# Editing a nanobody against a Pontibacter Hpt domain-containing protein

The target was an Hpt domain-containing protein from Pontibacter.

Target sequence: MHTDKEREEQDNTSAAQVQLKNVCDFAYIDRMSSGNKDFKKEIIKLYLQQVPEELLKLQTAIITGDKAGIKGIAHKLKSSVSLLGAESVATRLKALELLSASETVRTEDFLQIFKELEELNDRAIEEELLPLLYND

Starting nanobody, numbered sequentially along the chain: QVQLVESGGGLVQAGGSLRLSCVVSGSNIYSYDVGWYRQAPGKQRELVAAIDILDNLEYVDSVKGRFTISKDNAKKTVYLQMNSLKPEDTADYFCNLWRRGRPDINVWGQGTQVTVSS

Modelled complex:
Amino acid sequence: MHTDKEREEQDNTSAAQVQLKNVCDFAYIDRMSSGNKDFKKEIIKLYLQQVPEELLKLQTAIITGDKAGIKGIAHKLKSSVSLLGAESVATRLKALELLSASETVRTEDFLQIFKELEELNDRAIEEELLPLLYND
Amino acid sequence: QVQLVESGGGLVQAGGSLRLSCVVSGSNIYSYDVGWYRQAPGKQRELVAAIDILDNLEYVDSVKGRFTISKDNAKKTVYLQMNSLKPEDTADYFCNLWRRGRPDINVWGQGTQVTVSS
């Protein structure tokens, strides 16, 4: 009786479990570092120091309707996230940049994309970037 | 819901020591900047000590060499070791978690009173 529940739970886990794809892809950094772990950590530290503030500026530009600001900040941030291979974040930054040229896009459309970007970035920081700094 | 509970305050003689603890529930602490603030009667709340997410430390000048901030990510606890206490350290001490670039993420505890008698 107790064994049947444990096996049923395992089977349901393998069938129903959704695996979250990593946000970052470190293949580029790993190639550029030539095996230097300190280089990779320095890139991650720079990202953690700079990107949160730039995202706040981007959010402010969206809220205030500053389309030139949205374009410029999103363009700048794409370079930073591409270095980490964070294509899902880069895609959303590109979408914001392109939409900034549209006359019919509402602030709420920008904010929806920004929310998705913010969630991805938060997950990358908590689950991928910080653990690399503290666990090795 | 992230909650912070401070403990370890009390009455202590000048020159004495106290260790404050801040237990965090509802989240990790490693992804936050963490710190201790204090507020004496009639004064503004001031930062005492902080640890950022890169483990850089900051102290107000009046406590350097006497106070030590630390954290235990596994126990979700932030500490303030307070040595060589002075009457001017008398205040309500508050734990704070915040996140750089996220002003909407700023969580306070209710505080713990420290009273240093001369």

All structures and effects on binding described here were computed, and none has been checked by experiment.

## Leu54 to Val and Gly101 to Asn

The first mutant combined Leu54 to Val in CDR2 with Gly101 to Asn in CDR3, and was predicted to bind much more weakly than the starting nanobody. Leu54 had rested against the target's Gln49, while Gly101 had only grazed the target's Pro52 and Leu56. The mutant could not be placed reliably on the target, so its contacts were unknown. Valine has less reach than leucine, and asparagine adds bulk where glycine had no side chain. Either could have mattered, and the starting design remained the current lead.

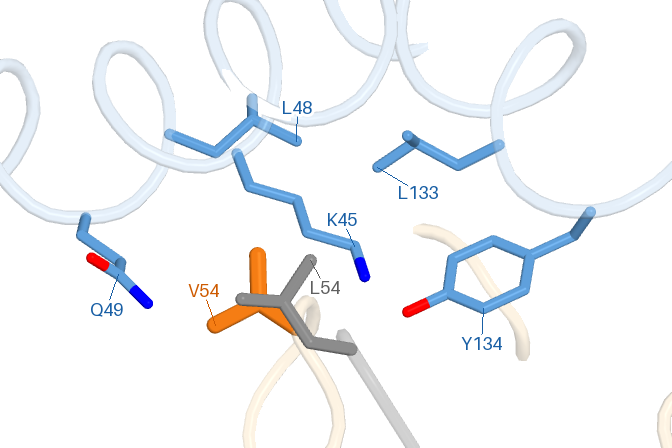
Leu54 to Val near target residues Lys45, Leu48, Gln49, Leu133 and Tyr134, with the old side chain gray, the new one orange and the target's residues blue. These views use one predicted model apiece and draw its polar contacts as dashes; a bond that most other predictions lack is treated as absent in the text.

## Arg102 to Trp

Predicted affinity fell steeply when Arg102 in CDR3 was changed to Trp. The arginine had lain along the target's Glu118 and formed salt bridges with both Glu118 and Asp122. Tryptophan is large but rigid and uncharged, a poor substitute between two carboxylates, and no dependable complex emerged. The lost charge pairing was the likely cause, and the arginine stayed.

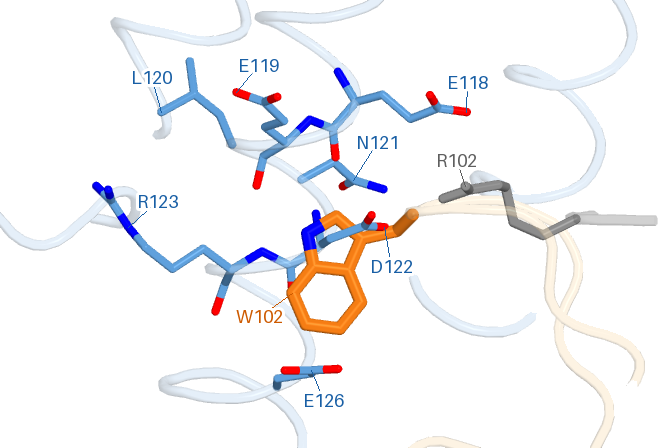
Arg102 to Trp, overlaid on the earlier design's pose, with target residues including Glu118, Asp122 and Glu126.

## Asp55 to Glu

Changing Asp55 to Glu in CDR2 was predicted to be beneficial. The aspartate had only just reached the target's Tyr134, whereas the glutamate settled against it. Next door, the binder's Leu54 also gained contact with the target's Leu48. The edit preserved the negative charge and added one methylene, so the gain probably came from longer reach and a closer fit of the loop. This mutant became the current lead.

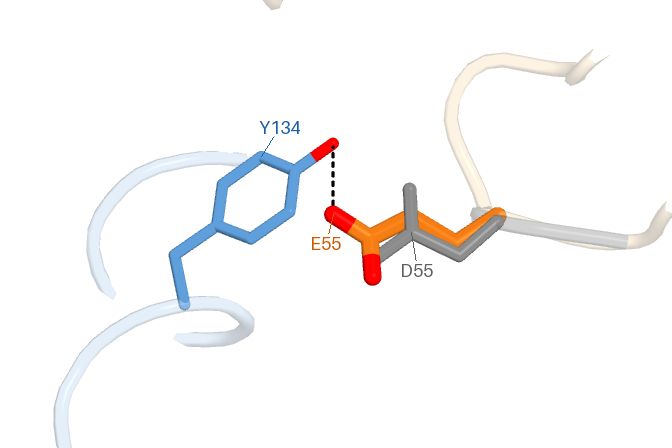
Asp55 to Glu beside the target's Tyr134.

## Leu54 to Phe and Gly101 to Ser

A mutant carrying Leu54 to Phe and Gly101 to Ser was expected to be a far weaker binder. In the current lead, Leu54 sat against the target's Lys45, Leu48 and Gln49, and the backbone of Gly101 was hydrogen bonded to the target's Glu53. The mutant's position on the target was uncertain. Glycine allows close approaches and backbone angles that even serine may not, which offered one explanation, but this pair could not separate the two edits. Neither was carried forward from it.

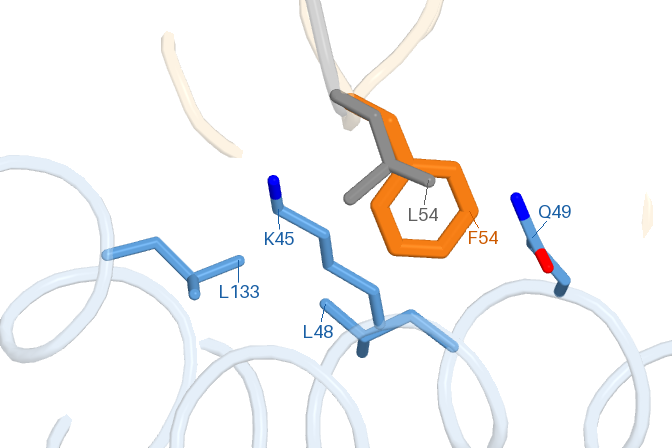
Leu54 to Phe, superimposed on the earlier design's pose, among the target's Lys45, Leu48, Gln49 and Leu133.

## Leu54 to Tyr and Arg100 to Asn

Leu54 to Tyr, together with Arg100 to Asn in CDR3, was predicted to be strongly deleterious. The edits replaced the leucine touching the target's Lys45, Leu48 and Gln49 and the arginine lying against its Glu53, and they left no trustworthy model of the complex. Tyrosine's hydroxyl might have been awkward in a partly hydrophobic site, and asparagine lacks arginine's length and charge. The responsible edit could not be identified, and the current lead was unchanged.

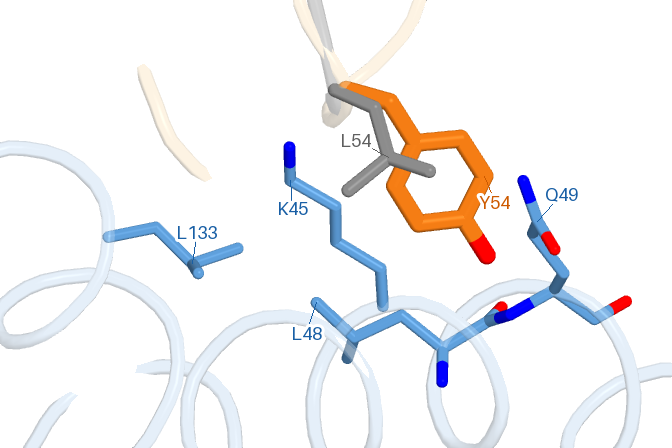
Leu54 to Tyr, shown on the earlier design's pose with target residues Lys45, Leu48, Gln49 and Leu133.

## Ile105 to Leu

Ile105 to Leu in CDR3 was predicted to be neutral. Neither side chain made a lasting contact with the target, and the two are alike in size and hydrophobicity. The binder's Leu54 lost its contact with the target's Leu48, apparently at little cost. The current lead kept its isoleucine.

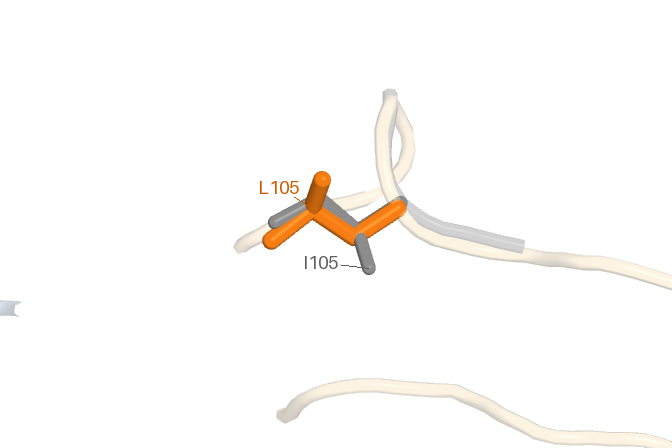
Ile105 to Leu, with no target residue near enough to be drawn.

## Gly101 to Ile

With Gly101 to Ile as its only edit, the next mutant was predicted to bind far more weakly. The glycine's backbone had hydrogen bonded to the target's Glu53, but with isoleucine there the nanobody found no well-defined placement. A branched side chain could have crowded the target helix or strained the CDR3 turn. This isolated result made it plausible that losing the glycine had also hurt the earlier mutants with asparagine and serine here. Gly101 was retained.

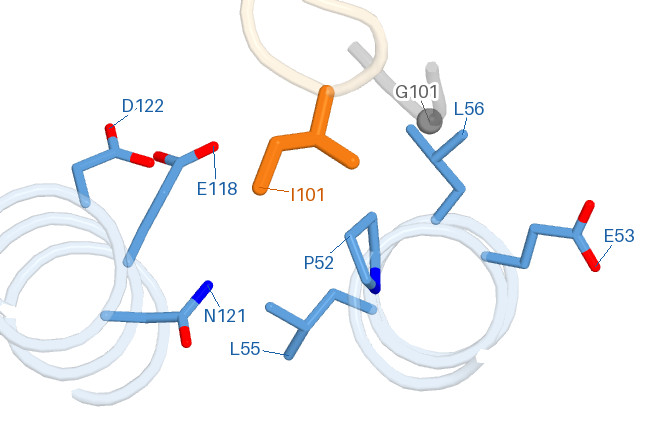
Gly101 to Ile among target residues including Pro52, Glu53, Leu56 and Asp122.

## Arg100 to Thr and Gly101 to Asp

Pairing Arg100 to Thr with Gly101 to Asp caused a large fall in predicted affinity. Both original residues had engaged the target's Glu53, the arginine by lying against it and the glycine through its backbone. No reliable arrangement was obtained for the mutant. Besides giving up the glycine, it removed a positive charge and added a negative one facing an acidic surface, so repulsion may have contributed. The separate costs were unknown, and both edits were dropped.

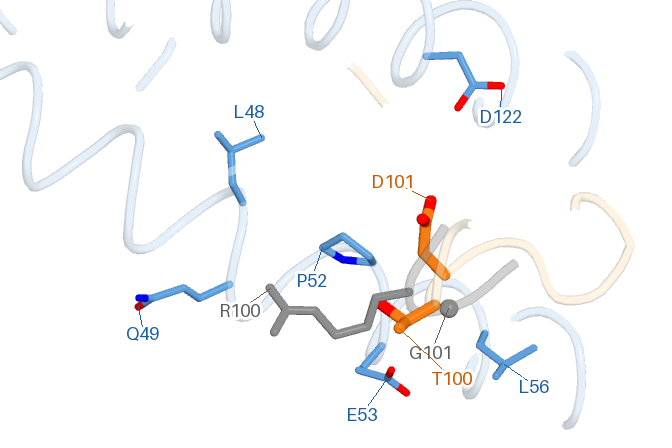
Arg100 to Thr and Gly101 to Asp, overlaid on the earlier design's pose, near the target's Pro52, Glu53, Leu56 and Asp122.

## Arg99 to Asn

Arg99 to Asn in CDR3 was expected to make a much weaker binder. The arginine had formed a salt bridge with the target's Glu126, and without it the binding mode became uncertain. Asparagine can hydrogen bond, but it is short and neutral, which suggested that this carboxylate needed a long, positively charged partner. The current lead kept Arg99.

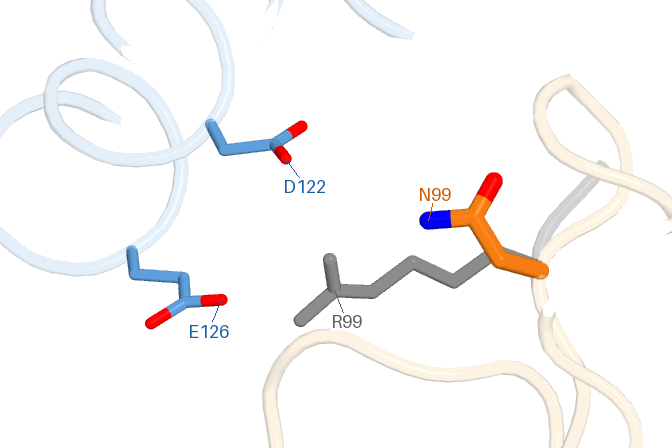
Arg99 to Asn, placed on the earlier design's pose, with the target's Asp122 and Glu126.

## Asn28 to Met

In CDR1, Asn28 to Met was predicted to be deleterious. The asparagine had made marginal contact with the target's Glu126, and the methionine made no persistent contact at all. A small amide is a more natural neighbor for a carboxylate than a hydrophobic thioether, although so faint a contact explained the loss only in part. The edit was set aside.

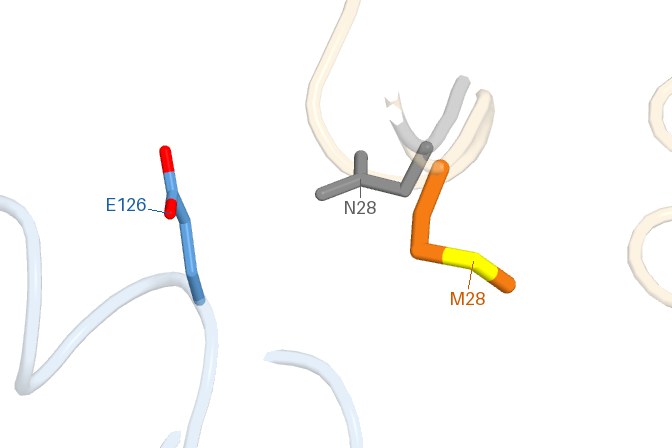
Asn28 to Met near the target's Glu126.

## Asn28 to Asp and Ser31 to Ala

The CDR1 double mutant with Asn28 to Asp and Ser31 to Ala was predicted to bind much more weakly. Asn28 had brushed the target's Glu126 and Ser31 had rested against it, but the mutant could not be positioned with any certainty. Aspartate brought a like charge toward that glutamate, while alanine removed a hydroxyl beside it. Both were plausible liabilities, and neither edit was kept.

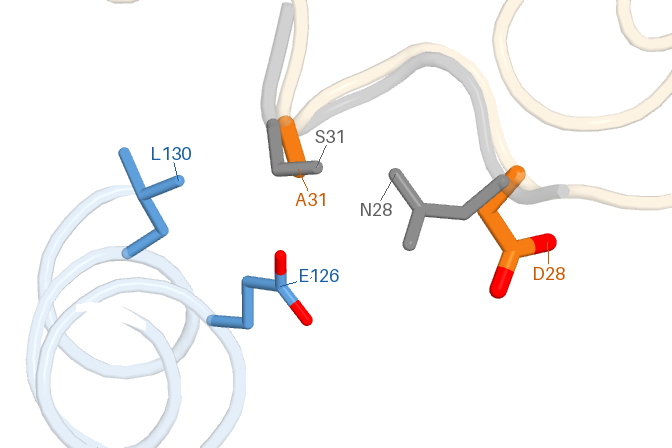
Asn28 to Asp and Ser31 to Ala, with the target's Glu126 and Leu130.

## Leu54 to Phe and Trp98 to Arg

Predicted affinity rose when Leu54 to Phe was combined with Trp98 to Arg in CDR3. The phenylalanine preserved leucine's contacts with the target's Lys45, Leu48 and Gln49 and extended to Leu133, as a larger hydrophobic group bridging helical surfaces might. Neither tryptophan nor arginine at position 98 touched the target consistently, although the added positive charge could have suited the acidic site from a distance. Meanwhile, the binder's Arg100 came away from the target's Glu53, so that contact appeared dispensable.

The gain could not be assigned to either edit alone. It did show that Phe54 could be accommodated, pointing to Gly101 to Ser as the likelier problem in the earlier pairing. This mutant became the current lead, carrying Phe54, Glu55 and Arg98.

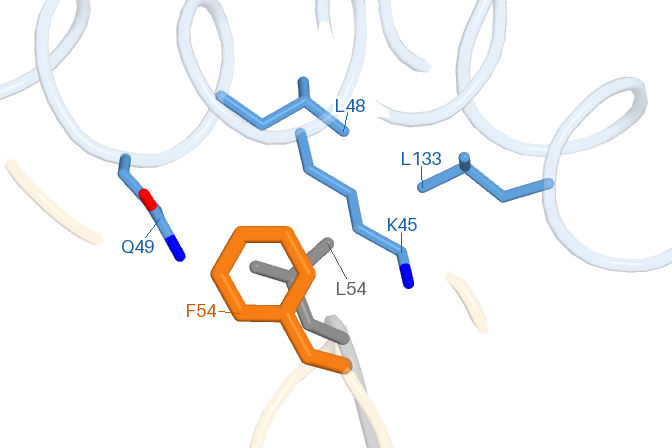
Leu54 to Phe among the target's Lys45, Leu48, Gln49 and Leu133.

## Glu55 to Asn

Glu55 to Asn left predicted affinity essentially unchanged. The glutamate had lain against the target's Tyr134, and the shorter asparagine made only glancing contact. In this background, then, neither that close packing nor the negative charge seemed essential, which cautioned against crediting the earlier gain from glutamate to its Tyr134 contact alone. Glu55 remained in the current lead.

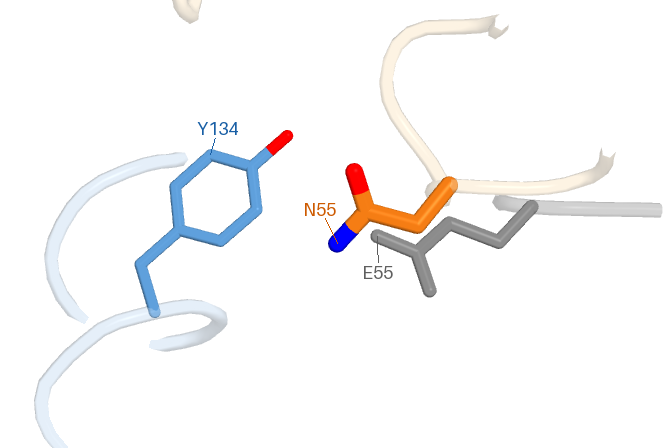
Glu55 to Asn next to the target's Tyr134.

## Asn28 to His and Ser31 to Tyr

Asn28 to His with Ser31 to Tyr was predicted to be strongly deleterious. In the current lead, Asn28 was now hydrogen bonded to the target's Glu126, whereas the histidine had no regular partner on the target. Tyr31 pressed against the target's Glu126 and Leu130, which the serine had only skimmed, and the binder's Arg99 gained a salt bridge to Asp122. However, the binder's Tyr30 lost its packing against Glu126.

The new contacts evidently did not compensate. The lost hydrogen bond, crowding of Tyr30 by a second ring, or both may have been responsible, and the edits were discarded.

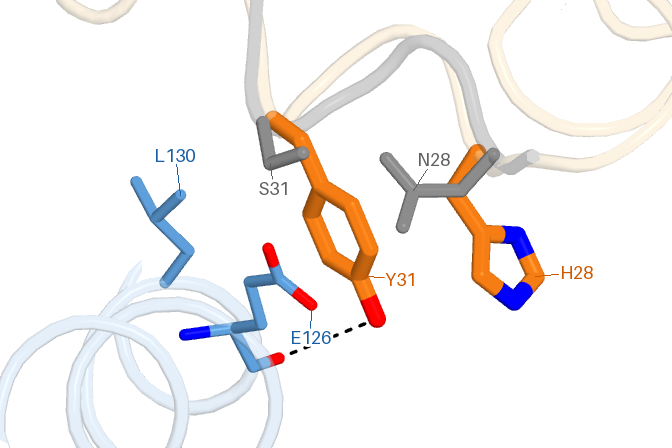
Asn28 to His and Ser31 to Tyr near the target's Glu126 and Leu130.

## Ile105 to Leu with Phe54 and Arg98 present

Made again in the current lead, Ile105 to Leu gave a mutant predicted to bind more tightly. Position 105 still had no sustained contact with the target, but the binder's Arg99 added a salt bridge to the target's Asp122. The leucine may have adjusted CDR3 enough to present that arginine better, an indirect effect that the contacts could not establish. Since the same edit had been neutral before, its value appeared to depend on the surrounding sequence. This mutant became the current lead.

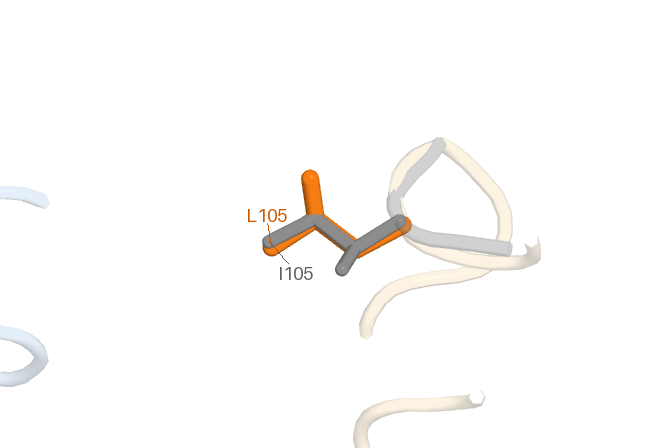
Ile105 to Leu, with no target residue within range of the close-up.

## Arg102 to His

Predicted affinity dropped sharply with Arg102 to His. The histidine still touched the target's Glu118, and it lay against Asp122 and hydrogen bonded to it, but arginine's salt bridges to both residues were gone. Histidine is shorter and mostly uncharged at neutral pH. Together with the tryptophan result, this suggested that filling the space or supplying a hydrogen bond could not replace a positive charge here. Arg102 was kept.

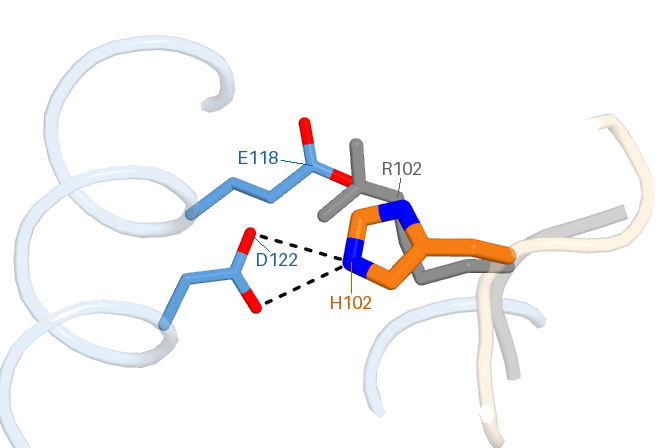
Arg102 to His with the target's Glu118 and Asp122.

## Tyr30 to Arg

The Tyr30 to Arg mutant, edited in CDR1, was expected to be a weaker binder. Tyrosine had nestled against the target's Glu126, Leu130 and Tyr134, hydrogen bonding to the backbone of Glu126 and, through its own backbone, to Tyr134. Arginine still contacted Leu130 and Tyr134 but lost the hydrogen bonds and the packing against Glu126. The binder's Ile53 also parted from Leu130. A flat ring with a hydroxyl apparently fitted this patch better than a flexible charged chain, and the current lead stood.

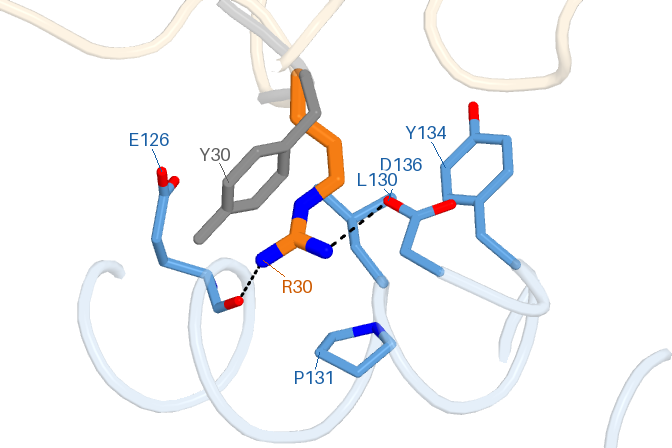
Tyr30 to Arg among the target's Glu126, Leu130, Pro131, Tyr134 and Asp136.

## Tyr30 to Arg and Phe54 to Leu

Combining Tyr30 to Arg with the reversion Phe54 to Leu was also predicted to be deleterious. This time Arg30 kept the hydrogen bond to the backbone of the target's Glu126, touched Leu130 and formed a salt bridge with Asp136, but it gave up tyrosine's packing against Glu126 and its contacts with Tyr134. Leu54 retained the target's Lys45, Leu48 and Gln49 and made a backbone hydrogen bond to Tyr134, while falling short of Leu133. Elsewhere in the binder, Ser31 moved against Glu126, and Ile53 traded Leu130 for Leu48.

Even with a new salt bridge, arginine seemed a poor replacement for the ring at position 30. The reversion's own contribution was unclear, and neither edit was adopted.

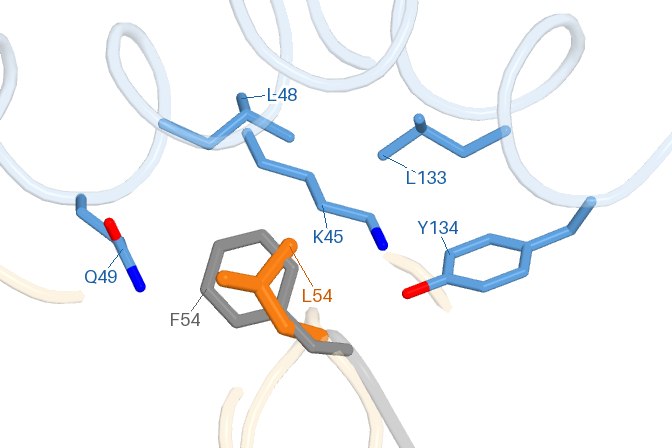
Phe54 to Leu with the target's Lys45, Leu48, Gln49, Leu133 and Tyr134.

## The final design and what the predictions favor

The best design carried Leu54 to Phe, Asp55 to Glu, Trp98 to Arg and Ile105 to Leu. It had a confidently modeled interface and was predicted to bind much more tightly than the starting nanobody.

Final sequence: QVQLVESGGGLVQAGGSLRLSCVVSGSNIYSYDVGWYRQAPGKQRELVAAIDIFENLEYVDSVKGRFTISKDNAKKTVYLQMNSLKPEDTADYFCNLRRRGRPDLNVWGQGTQVTVSS

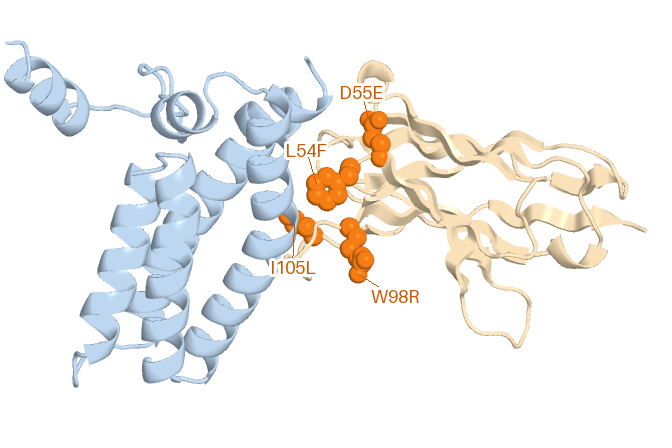
The final complex, with the target pale blue, the binder pale orange and the side chains that differ from the start shown as orange spheres.

On the target's acidic stretch, the predictions favored long, positive side chains from CDR3: Arg99 paired with Asp122 and Glu126, and Arg102 with Glu118 and Asp122. Between these arginines they favored glycine at position 101, since every mutant that replaced it had much lower predicted affinity. In CDR1, the small, neutral Asn28 suited the edge of the target's Glu126.

The more hydrophobic surfaces favored rings and aliphatic groups. The binder's Tyr30 covered the target's Glu126, Leu130 and Tyr134, with Ile53 alongside on Leu130. Phe54 spanned the target's Lys45, Leu48, Gln49 and Leu133, although its advantage over leucine was never isolated, and Pro103 rested against the target's Leu56. Position 55 accepted either glutamate or asparagine near Tyr134, while Arg98 and Leu105 accompanied predicted gains without steadily touching the target.

The predictions argued against neutral replacements for Arg99 or Arg102, a side chain at position 101, and arginine in place of Tyr30. Less conclusively, because the edits came in pairs, they also disfavored new negative charges facing the acidic residues and extra bulk at position 31.